# Antibody Fv variants against the MLBr01808 VWFA domain

The target is the VWFA domain of UPF0353 protein MLBr01808 from Mycobacterium leprae.

Target sequence: VVMLVIDVSQSMRATDVEPNRMAAAQEAAKQFAGELTPGINLGLIAYAGTATVLVSPTTNRYATKNALDKLQFADRTATGEAIFTALQAIATVGAVIGGGEMPPPARIVLFSDGKETMPTNPDNPKGAYTAARTAKDQGVPISTISFGTVYGFVEINGQRQPVPVDDETMKKVAQLSGGNSYNAATLAELKAVYASL

Starting Fv, numbered sequentially along each chain: VH: EVQLVQSGAEVKKPGESLKISCKGSGYLSIWDIIGWVRQMPGKGLEWMGIILLSDSETRYSPSFQGQVTISADKSITTAYLQWSSLKASDTAMYYCARESPSFSSPDPLLWGQGTLVTVSS VL: DIVMTQTPLSSPVTLGQPASISCRSSQSVTEIDGYRFLSWLQQRPGQPPRLLIYEASNRASGVPDRFSGSGAGTDFTLKISRVEAEDVGVYYCMQDLSGPYTFGGGTKVEIK

Modelled complex:
Amino acid sequence: VVMLVIDVSQSMRATDVEPNRMAAAQEAAKQFAGELTPGINLGLIAYAGTATVLVSPTTNRYATKNALDKLQFADRTATGEAIFTALQAIATVGAVIGGGEMPPPARIVLFSDGKETMPTNPDNPKGAYTAARTAKDQGVPISTISFGTVYGFVEINGQRQPVPVDDETMKKVAQLSGGNSYNAATLAELKAVYASL
Amino acid sequence: EVQLVQSGAEVKKPGESLKISCKGSGYLSIWDIIGWVRQMPGKGLEWMGIILLSDSETRYSPSFQGQVTISADKSITTAYLQWSSLKASDTAMYYCARESPSFSSPDPLLWGQGTLVTVSS
Amino acid sequence: DIVMTQTPLSSPVTLGQPASISCRSSQSVTEIDGYRFLSWLQQRPGQPPRLLIYEASNRASGVPDRFSGSGAGTDFTLKISRVEAEDVGVYYCMQDLSGPYTFGGGTKVEIK
Repeated sequence: VVMLVIDVSQSMRATDVEPNRMAAAQEAAKQFAGELTPGINLGLIAYAGTATVLVSPTTNRYATKNALDKLQFADRTATGEAIFTALQAIATVGAVIGGGEMPPPARIVLFSDGKETMPTNPDNPKGAYTAARTAKDQGVPISTISFGTVYGFVEINGQRQPVPVDDETMKKVAQLSGGNSYNAATLAELKAVYASL
Repeated sequence: EVQLVQSGAEVKKPGESLKISCKGSGYLSIWDIIGWVRQMPGKGLEWMGIILLSDSETRYSPSFQGQVTISADKSITTAYLQWSSLKASDTAMYYCARESPSFSSPDPLLWGQGTLVTVSS
Repeated sequence: DIVMTQTPLSSPVTLGQPASISCRSSQSVTEIDGYRFLSWLQQRPGQPPRLLIYEASNRASGVPDRFSGSGAGTDFTLKISRVEAEDVGVYYCMQDLSGPYTFGGGTKVEIK
């Protein structure tokens, strides 16, 4: 089981990755879905201020590709909640299809520019580091793909706001959960990262 | 419906050990945070510490660090509060509380019924 | 630790009249995106605490609309528009932004 977890917060509007952070992520995620070994269940979660399971784990790649095309920006970034939501989706699928003493192998692929705003302290009980430690305990590694550059910005209400990539948070989430961290500043780099997973 | 059911009242002597429990029933998730709260007679509420049911990660309020042990058994969705050596000053009502990790939960904080602990000679 | 200070300590009210309870935190419990890590609890005599308000202004399930919360930053208010006999008890504010979580000292509401 693989859960794609994609940040749709407003910082993903930044154009420091061509054509923008979210469009680059959507395209690479669709390629990943098409290349993933047939028979592996793939799910999709989009998150900003809350996390939503858009596609429950399924072998139907077109469900995931269609949902990726319909992603919409939203406010806030609750990365910890997104990870907990992914863990619940994995546990639910494991109960249905596992049946044995060993749940099927599972992993999370977290796609974000790294900054958490709900809460800003990732060690809060609802924060990303807490959720990553929980994922480690559940045997679910989180591979993180951070995208963007330190020079990224967005315009909000006509005003320019810097939205630098936070590689350190993404690296720590991967480390705490036993997964790998990747940085991708361009579409080509992001696609190469997905191919290596 | 989620409910937190705590173990019954306890009457103890100083120096005795004690372990009280808080069991979730209904749809309590192993991802939930369980906290323990002390209320001394006639006083307000104090957080003692929290535990994540899924991995038993614990965090204590500073005044309770080293004074009590918080633990969990996720297979039965139960959290515990334990003293190795009770003092008369431990006489209080002890509540457990469940906090959802979701910011969109309509009932993010639920309370158990309380366990009265009386420590006297 | 974030210190939560409630006023008044006691609020005797005439049945049917409003009550207002203030809570002040030693540092902001509102995040930069506006999320407010502030809850209000009710403890009726002899009963466990009950959640009334979360995220400063959202009523929990089953809480009557005569209860309302407001505020941001460090200053928060719980209002009861018309106090009923069943509203007697102690009210607490609570922050869950930073560990350890902390409560206000409580405000006793009673009918005079």

Every structure and binding outcome here is a computed prediction, not a measurement.

## Trial 1: light-chain D33W

Where D33W is made, predicted affinity slips. Light-chain Asp33 sits against target Arg76 and Thr117, hydrogen-bonding to both, in Arg76's case through its own backbone. The variant cannot be placed reliably, but a bulky indole plausibly suits this polar spot less than a small acid does.

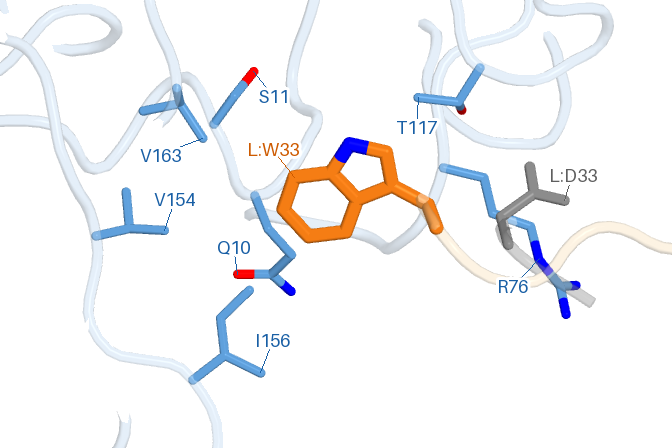
Light-chain D33W, with the old side chain gray, the new one orange and target residues, including Arg76 and Thr117, blue. Here and below, any dashes link polar atoms that lie close in one sampled model; some don't hold up in repeat predictions, and the text doesn't count them.

## Trial 2: heavy-chain S100D, light-chain Y35H

Taken together, S100D and Y35H appear to disfavor modelled binding. Heavy-chain Ser100 hydrogen-bonds through its backbone to target Lys126, while light-chain Tyr35 rests on target Met118. With no trustworthy structure for the pair, neither swap can be singled out.

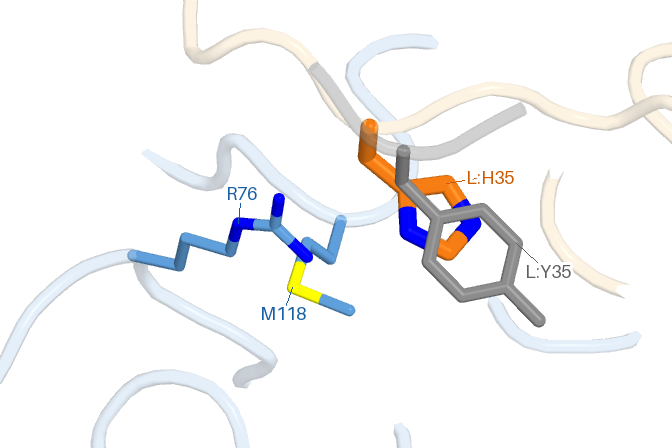
Light-chain Y35H beside target Arg76 and Met118.

## Trial 3: heavy-chain W31I and D55T

Given W31I and D55T, expected binding is essentially unaltered. Heavy-chain Trp31 covers target Leu87, Gln88, Thr134 and Gln138, whereas isoleucine reaches only target Phe84. Heavy-chain Ser29 takes over hydrogen bonding to Gln88. Heavy-chain Thr55 trades a hydrogen bond to Thr134 for packing, and light-chain contacts with target Asn124 and Pro125 thin out. The gains may offset the losses, and the starting design remains the reference.

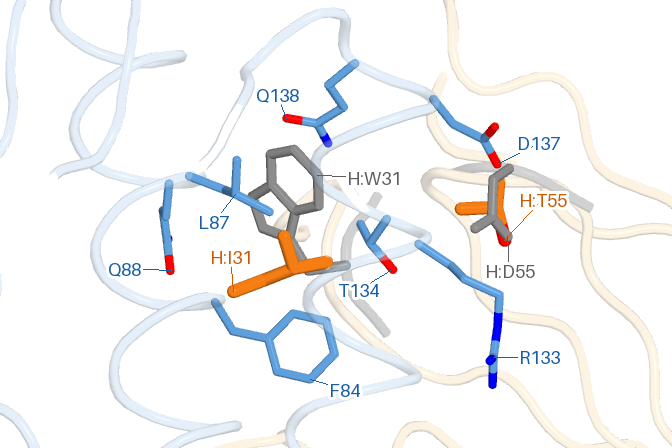
Heavy-chain W31I and D55T near target Phe84, Gln88, Thr134 and Asp137.

## Trial 4: light-chain D96N

In the D96N variant, predicted recognition is poorer. Light-chain Asp96 bonds to target Asn124 through its backbone, which asparagine could also do, so that contact doesn't explain the drop. Losing negative charge near target Lys126 might matter, but there is no dependable structure to check.

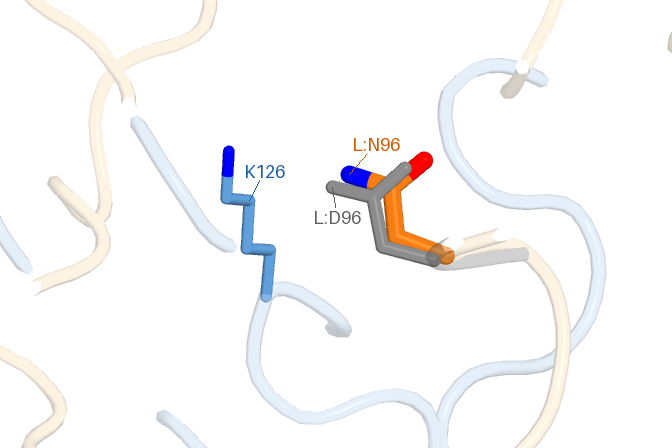
Light-chain D96N with target Lys126.

## Trial 5: heavy-chain W31F

Following W31F, the target is predicted to be bound far better than by the reference. Heavy-chain Phe31 keeps tryptophan's packing partners and adds target Phe84. The indole's hydrogen bond to target Gln88 goes, but heavy-chain Ser29 supplies one. The smaller ring probably fits these helices better, outweighing a lost bond between heavy-chain Asp55 and target Thr134. This variant becomes the reference.

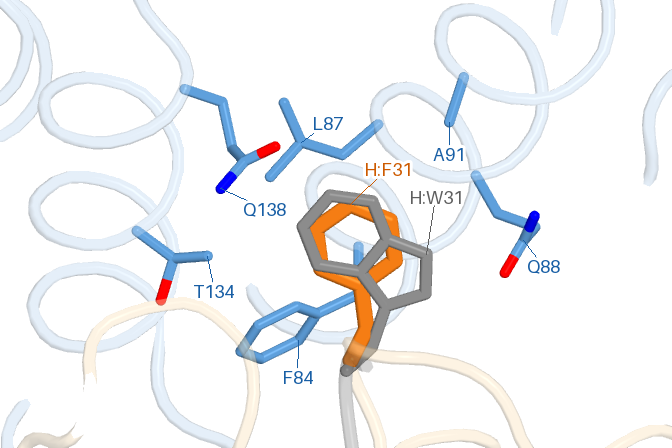
Heavy-chain W31F among target Phe84, Leu87, Gln88, Thr134 and Gln138.

## Trial 6: heavy-chain S54V and D55T

Where S54V and D55T are made, predicted affinity is preserved. Heavy-chain Ser54 only grazes the target, while valine meets target Gln138, and heavy-chain Thr55 adds packing against target Thr134. However, heavy-chain Phe31 loses target Phe84 and Gln138, which may cancel any benefit. Neither swap is kept.

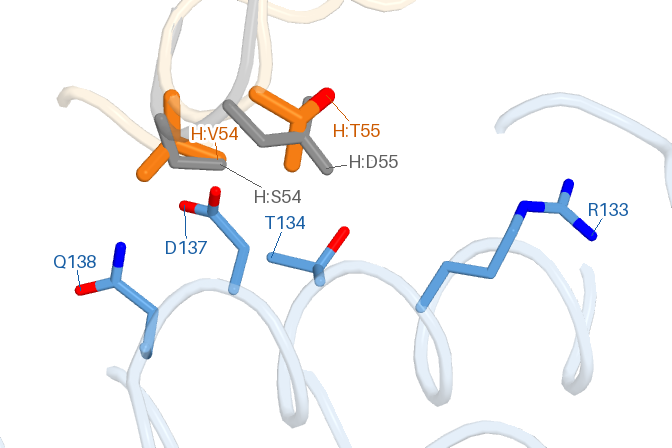
Heavy-chain S54V and D55T facing target Thr134, Asp137 and Gln138.

## Trial 7: heavy-chain P101I

Taken on its own, P101I appears to favor modelled binding. Both residues lean on target Phe84 from CDR-H3, and the new contacts arise elsewhere. Heavy-chain Ser104 hydrogen-bonds to target Thr50, heavy-chain Asp55 regains its bond to target Thr134, and heavy-chain Ile33 reaches target Lys126. Removing proline's constraint may let the loop settle while keeping a hydrophobic contact. The swap joins the reference.

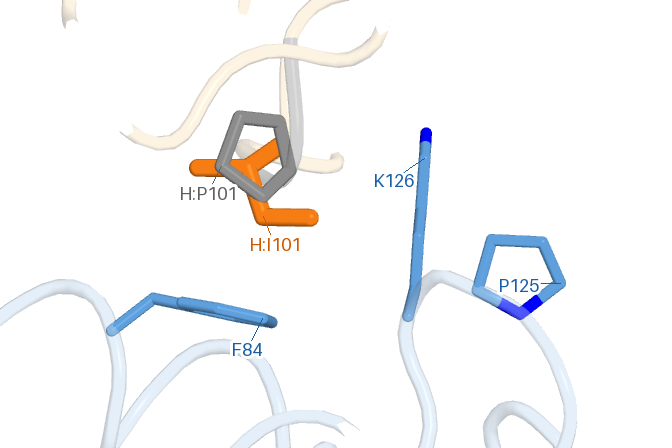
Heavy-chain P101I with target Phe84, Pro125 and Lys126.

## Trial 8: heavy-chain F31V, light-chain E31Y

Given F31V and E31Y, expected binding is greatly diminished. No reliable complex emerges, so only the old contacts offer clues. Valine is probably too short to span the helical patch under heavy-chain Phe31, and tyrosine may break the hydrogen bonds between light-chain Glu31 and target Thr120. Either or both could be responsible.

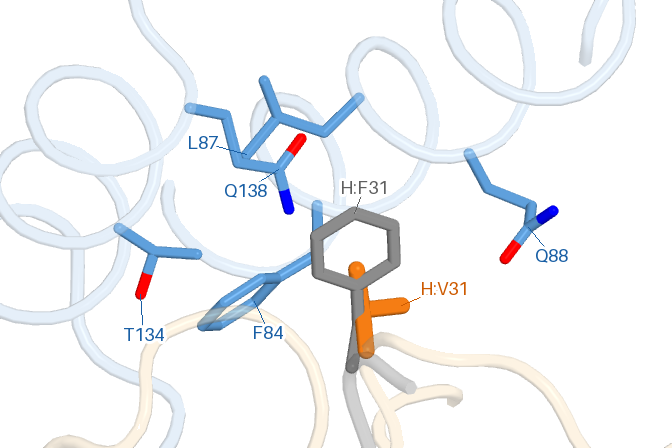
Heavy-chain F31V near target Phe84, Leu87, Gln88 and Thr134.

## Trial 9: heavy-chain I101L, light-chain E31S

In the variant with I101L and E31S, predicted recognition is much poorer. Heavy-chain Leu101 still touches target Phe84. Light-chain Ser31 gives up glutamate's bonds to the side chain and backbone of target Thr120, bonding to the backbone of target Thr117 instead. Heavy-chain Asp55 also ends up near the like-charged target Asp137. Losing Thr120 is a plausible cause, though this pair alone cannot establish it.

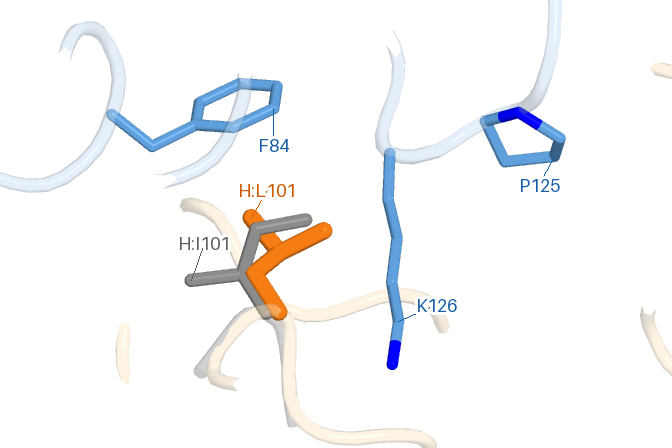
Heavy-chain I101L with target Phe84, Pro125 and Lys126.

## Trial 10: light-chain F37W

Following F37W, the target is expected to be bound about as well as by the reference. Either ring at this CDR-L1 position lies against target Pro119, and the larger one finds no new partner. Phenylalanine stays.

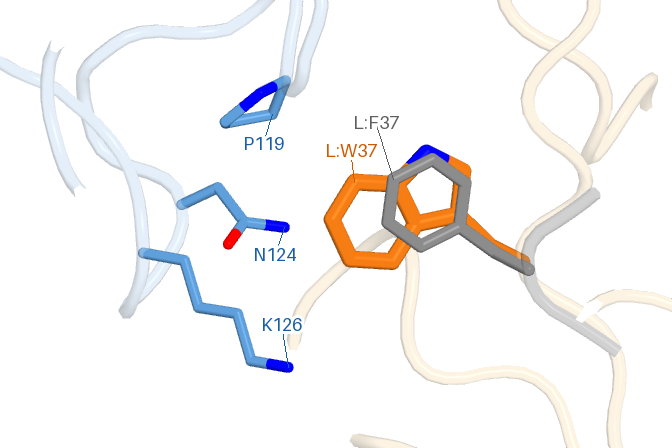
Light-chain F37W beside target Pro119, Asn124 and Lys126.

## Trial 11: heavy-chain I33W and D55T

Where I33W and D55T are made, predicted affinity climbs. Heavy-chain Ile33 touches target Pro125 and Lys126. Tryptophan leaves Lys126 but keeps Pro125, hydrogen-bonds to its backbone and reaches target Thr130. Heavy-chain Thr55 packs against target Thr134 and Asp137, giving up aspartate's hydrogen bond, and heavy-chain Leu52 gains target Phe84 and Thr134.

An indole donor and one less acid beside Asp137 could both help, but neither swap is tested alone. Both enter the reference.

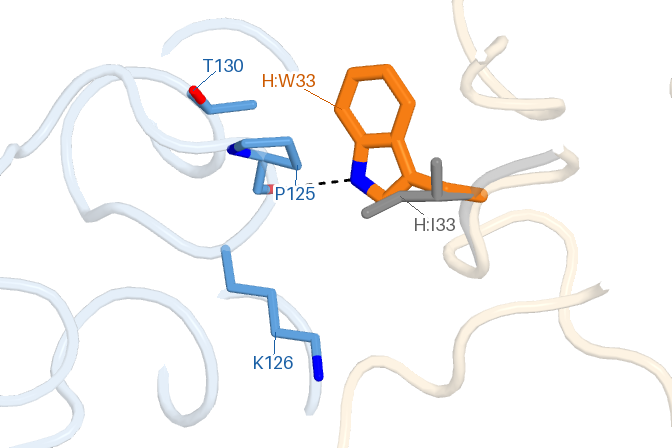
Heavy-chain I33W with target Pro125, Lys126 and Thr130.

## Trial 12: heavy-chain F31L and R59Y

Taken together, F31L and R59Y appear to disfavor modelled binding strongly. Heavy-chain Leu31 holds target Phe84, Leu87 and Gln88 but loses Thr134 and Gln138 on the other helix. Heavy-chain Arg59 rests on target Pro125 and hydrogen-bonds to target Thr130 and the Asp123 backbone, whereas tyrosine merely brushes target Arg133. Both sites lose contacts, so both may contribute.

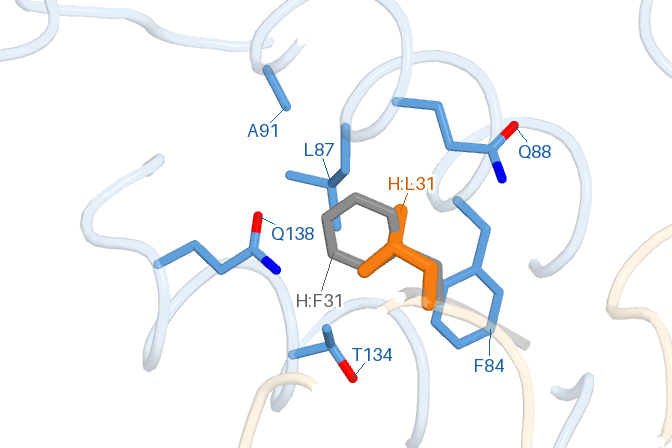
Heavy-chain F31L among target Phe84, Leu87, Gln88, Thr134 and Gln138.

## Trial 13: heavy-chain S54R, light-chain F37L

Given S54R and F37L, expected binding is diminished. Heavy-chain Arg54 gains packing against target Thr134 and Gln138, and light-chain Glu55 forms a salt bridge with target Arg76. Light-chain Leu37, however, loses hold of target Pro119. Aromatic rings pair well with proline, so that loss may outweigh the gains, although the arginine could carry its own cost.

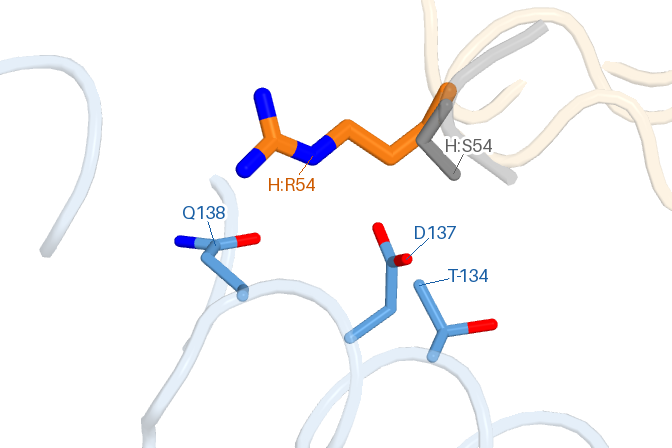
Heavy-chain S54R facing target Thr134, Asp137 and Gln138.

## Trial 14: heavy-chain I101L

In the I101L variant, predicted recognition is intact. Both isomers contact target Phe84, so branching seems unimportant, and isoleucine stays. This points to light-chain E31S as the likelier problem in trial 9, although the reference has since changed.

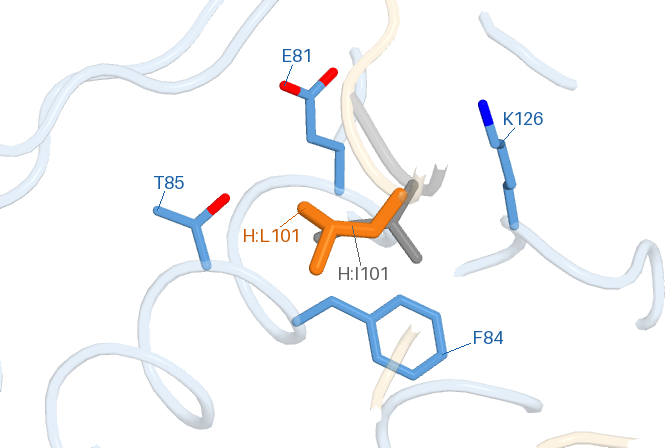
Heavy-chain I101L near target Glu81, Phe84 and Thr85.

## Trial 15: heavy-chain E99Q

Following E99Q, predicted binding roughly matches the reference. Heavy-chain Glu99 forms a salt bridge with target Lys126 in the starting design, but in the current reference it only packs there. Glutamine does likewise, suggesting the charge is dispensable here. The swap is not kept.

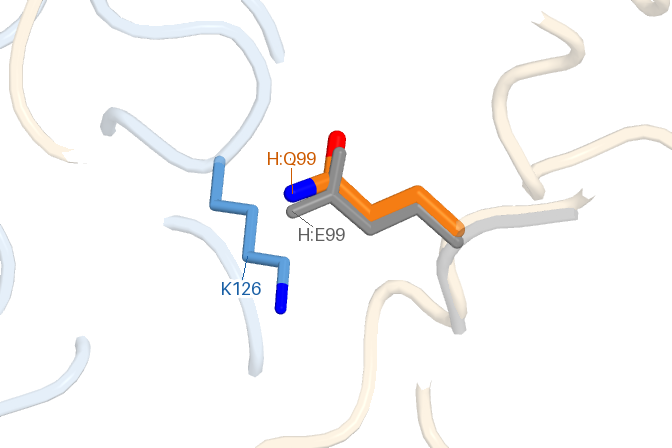
Heavy-chain E99Q beside target Lys126.

## Trial 16: heavy-chain I50M, light-chain Y35W

Where I50M and Y35W are made, computed affinity is preserved. Heavy-chain Met50 keeps isoleucine's contact with target Pro125, and light-chain Trp35 retains target Met118 while losing Arg76. Heavy-chain Trp33 also slips off target Thr130. The remaining hydrophobic packing apparently suffices, and the reference stands.

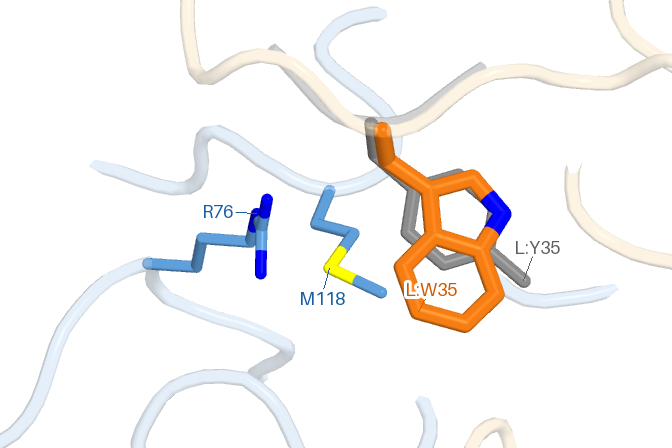
Light-chain Y35W with target Arg76 and Met118.

## Heavy-chain W31F, I33W, D55T and P101I combined

The best design carries these four swaps and is predicted to bind far better than the start, with a confidently modelled interface.

Final sequence: VH: EVQLVQSGAEVKKPGESLKISCKGSGYLSIFDWIGWVRQMPGKGLEWMGIILLSTSETRYSPSFQGQVTISADKSITTAYLQWSSLKASDTAMYYCARESISFSSPDPLLWGQGTLVTVSS VL: DIVMTQTPLSSPVTLGQPASISCRSSQSVTEIDGYRFLSWLQQRPGQPPRLLIYEASNRASGVPDRFSGSGAGTDFTLKISRVEAEDVGVYYCMQDLSGPYTFGGGTKVEIK

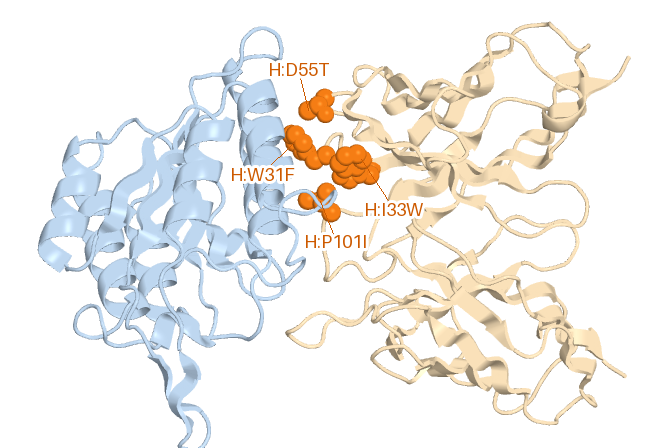
The final complex, with the target pale blue, the binder pale orange and side chains that differ from the start as orange spheres.

## What this target wants

On the target's helices, the predictions favor well-fitted hydrophobic groups. The clearest case is phenylalanine at heavy-chain 31, bridging target Phe84, Leu87 and Gln88 to Thr134 and Gln138. At heavy-chain 101, isoleucine beats proline against Phe84, and leucine serves about equally.

Around the target loop from Thr117 to Lys126, they favor aromatic packing combined with hydrogen bonds. Heavy-chain Trp33 covers target Pro125 and is favored together with a neutral heavy-chain Thr55 beside target Asp137. Rings at light-chain 35 and 37 cover target Met118 and Pro119. The polar residues worth keeping are light-chain Asp33 and Asp96 and, on evidence from paired swaps only, light-chain Glu31 and heavy-chain Arg59. Heavy-chain Ser102 and Phe103 engage target Glu81 but are untested.

The predictions argue against tryptophan at light-chain 33 and asparagine at light-chain 96. More tentatively, they disfavor aliphatic replacements for heavy-chain Phe31 or light-chain Phe37. Conservative swaps at heavy-chain 50 and 99, or larger rings at light-chain 35 and 37, are tolerated but bring no predicted gain.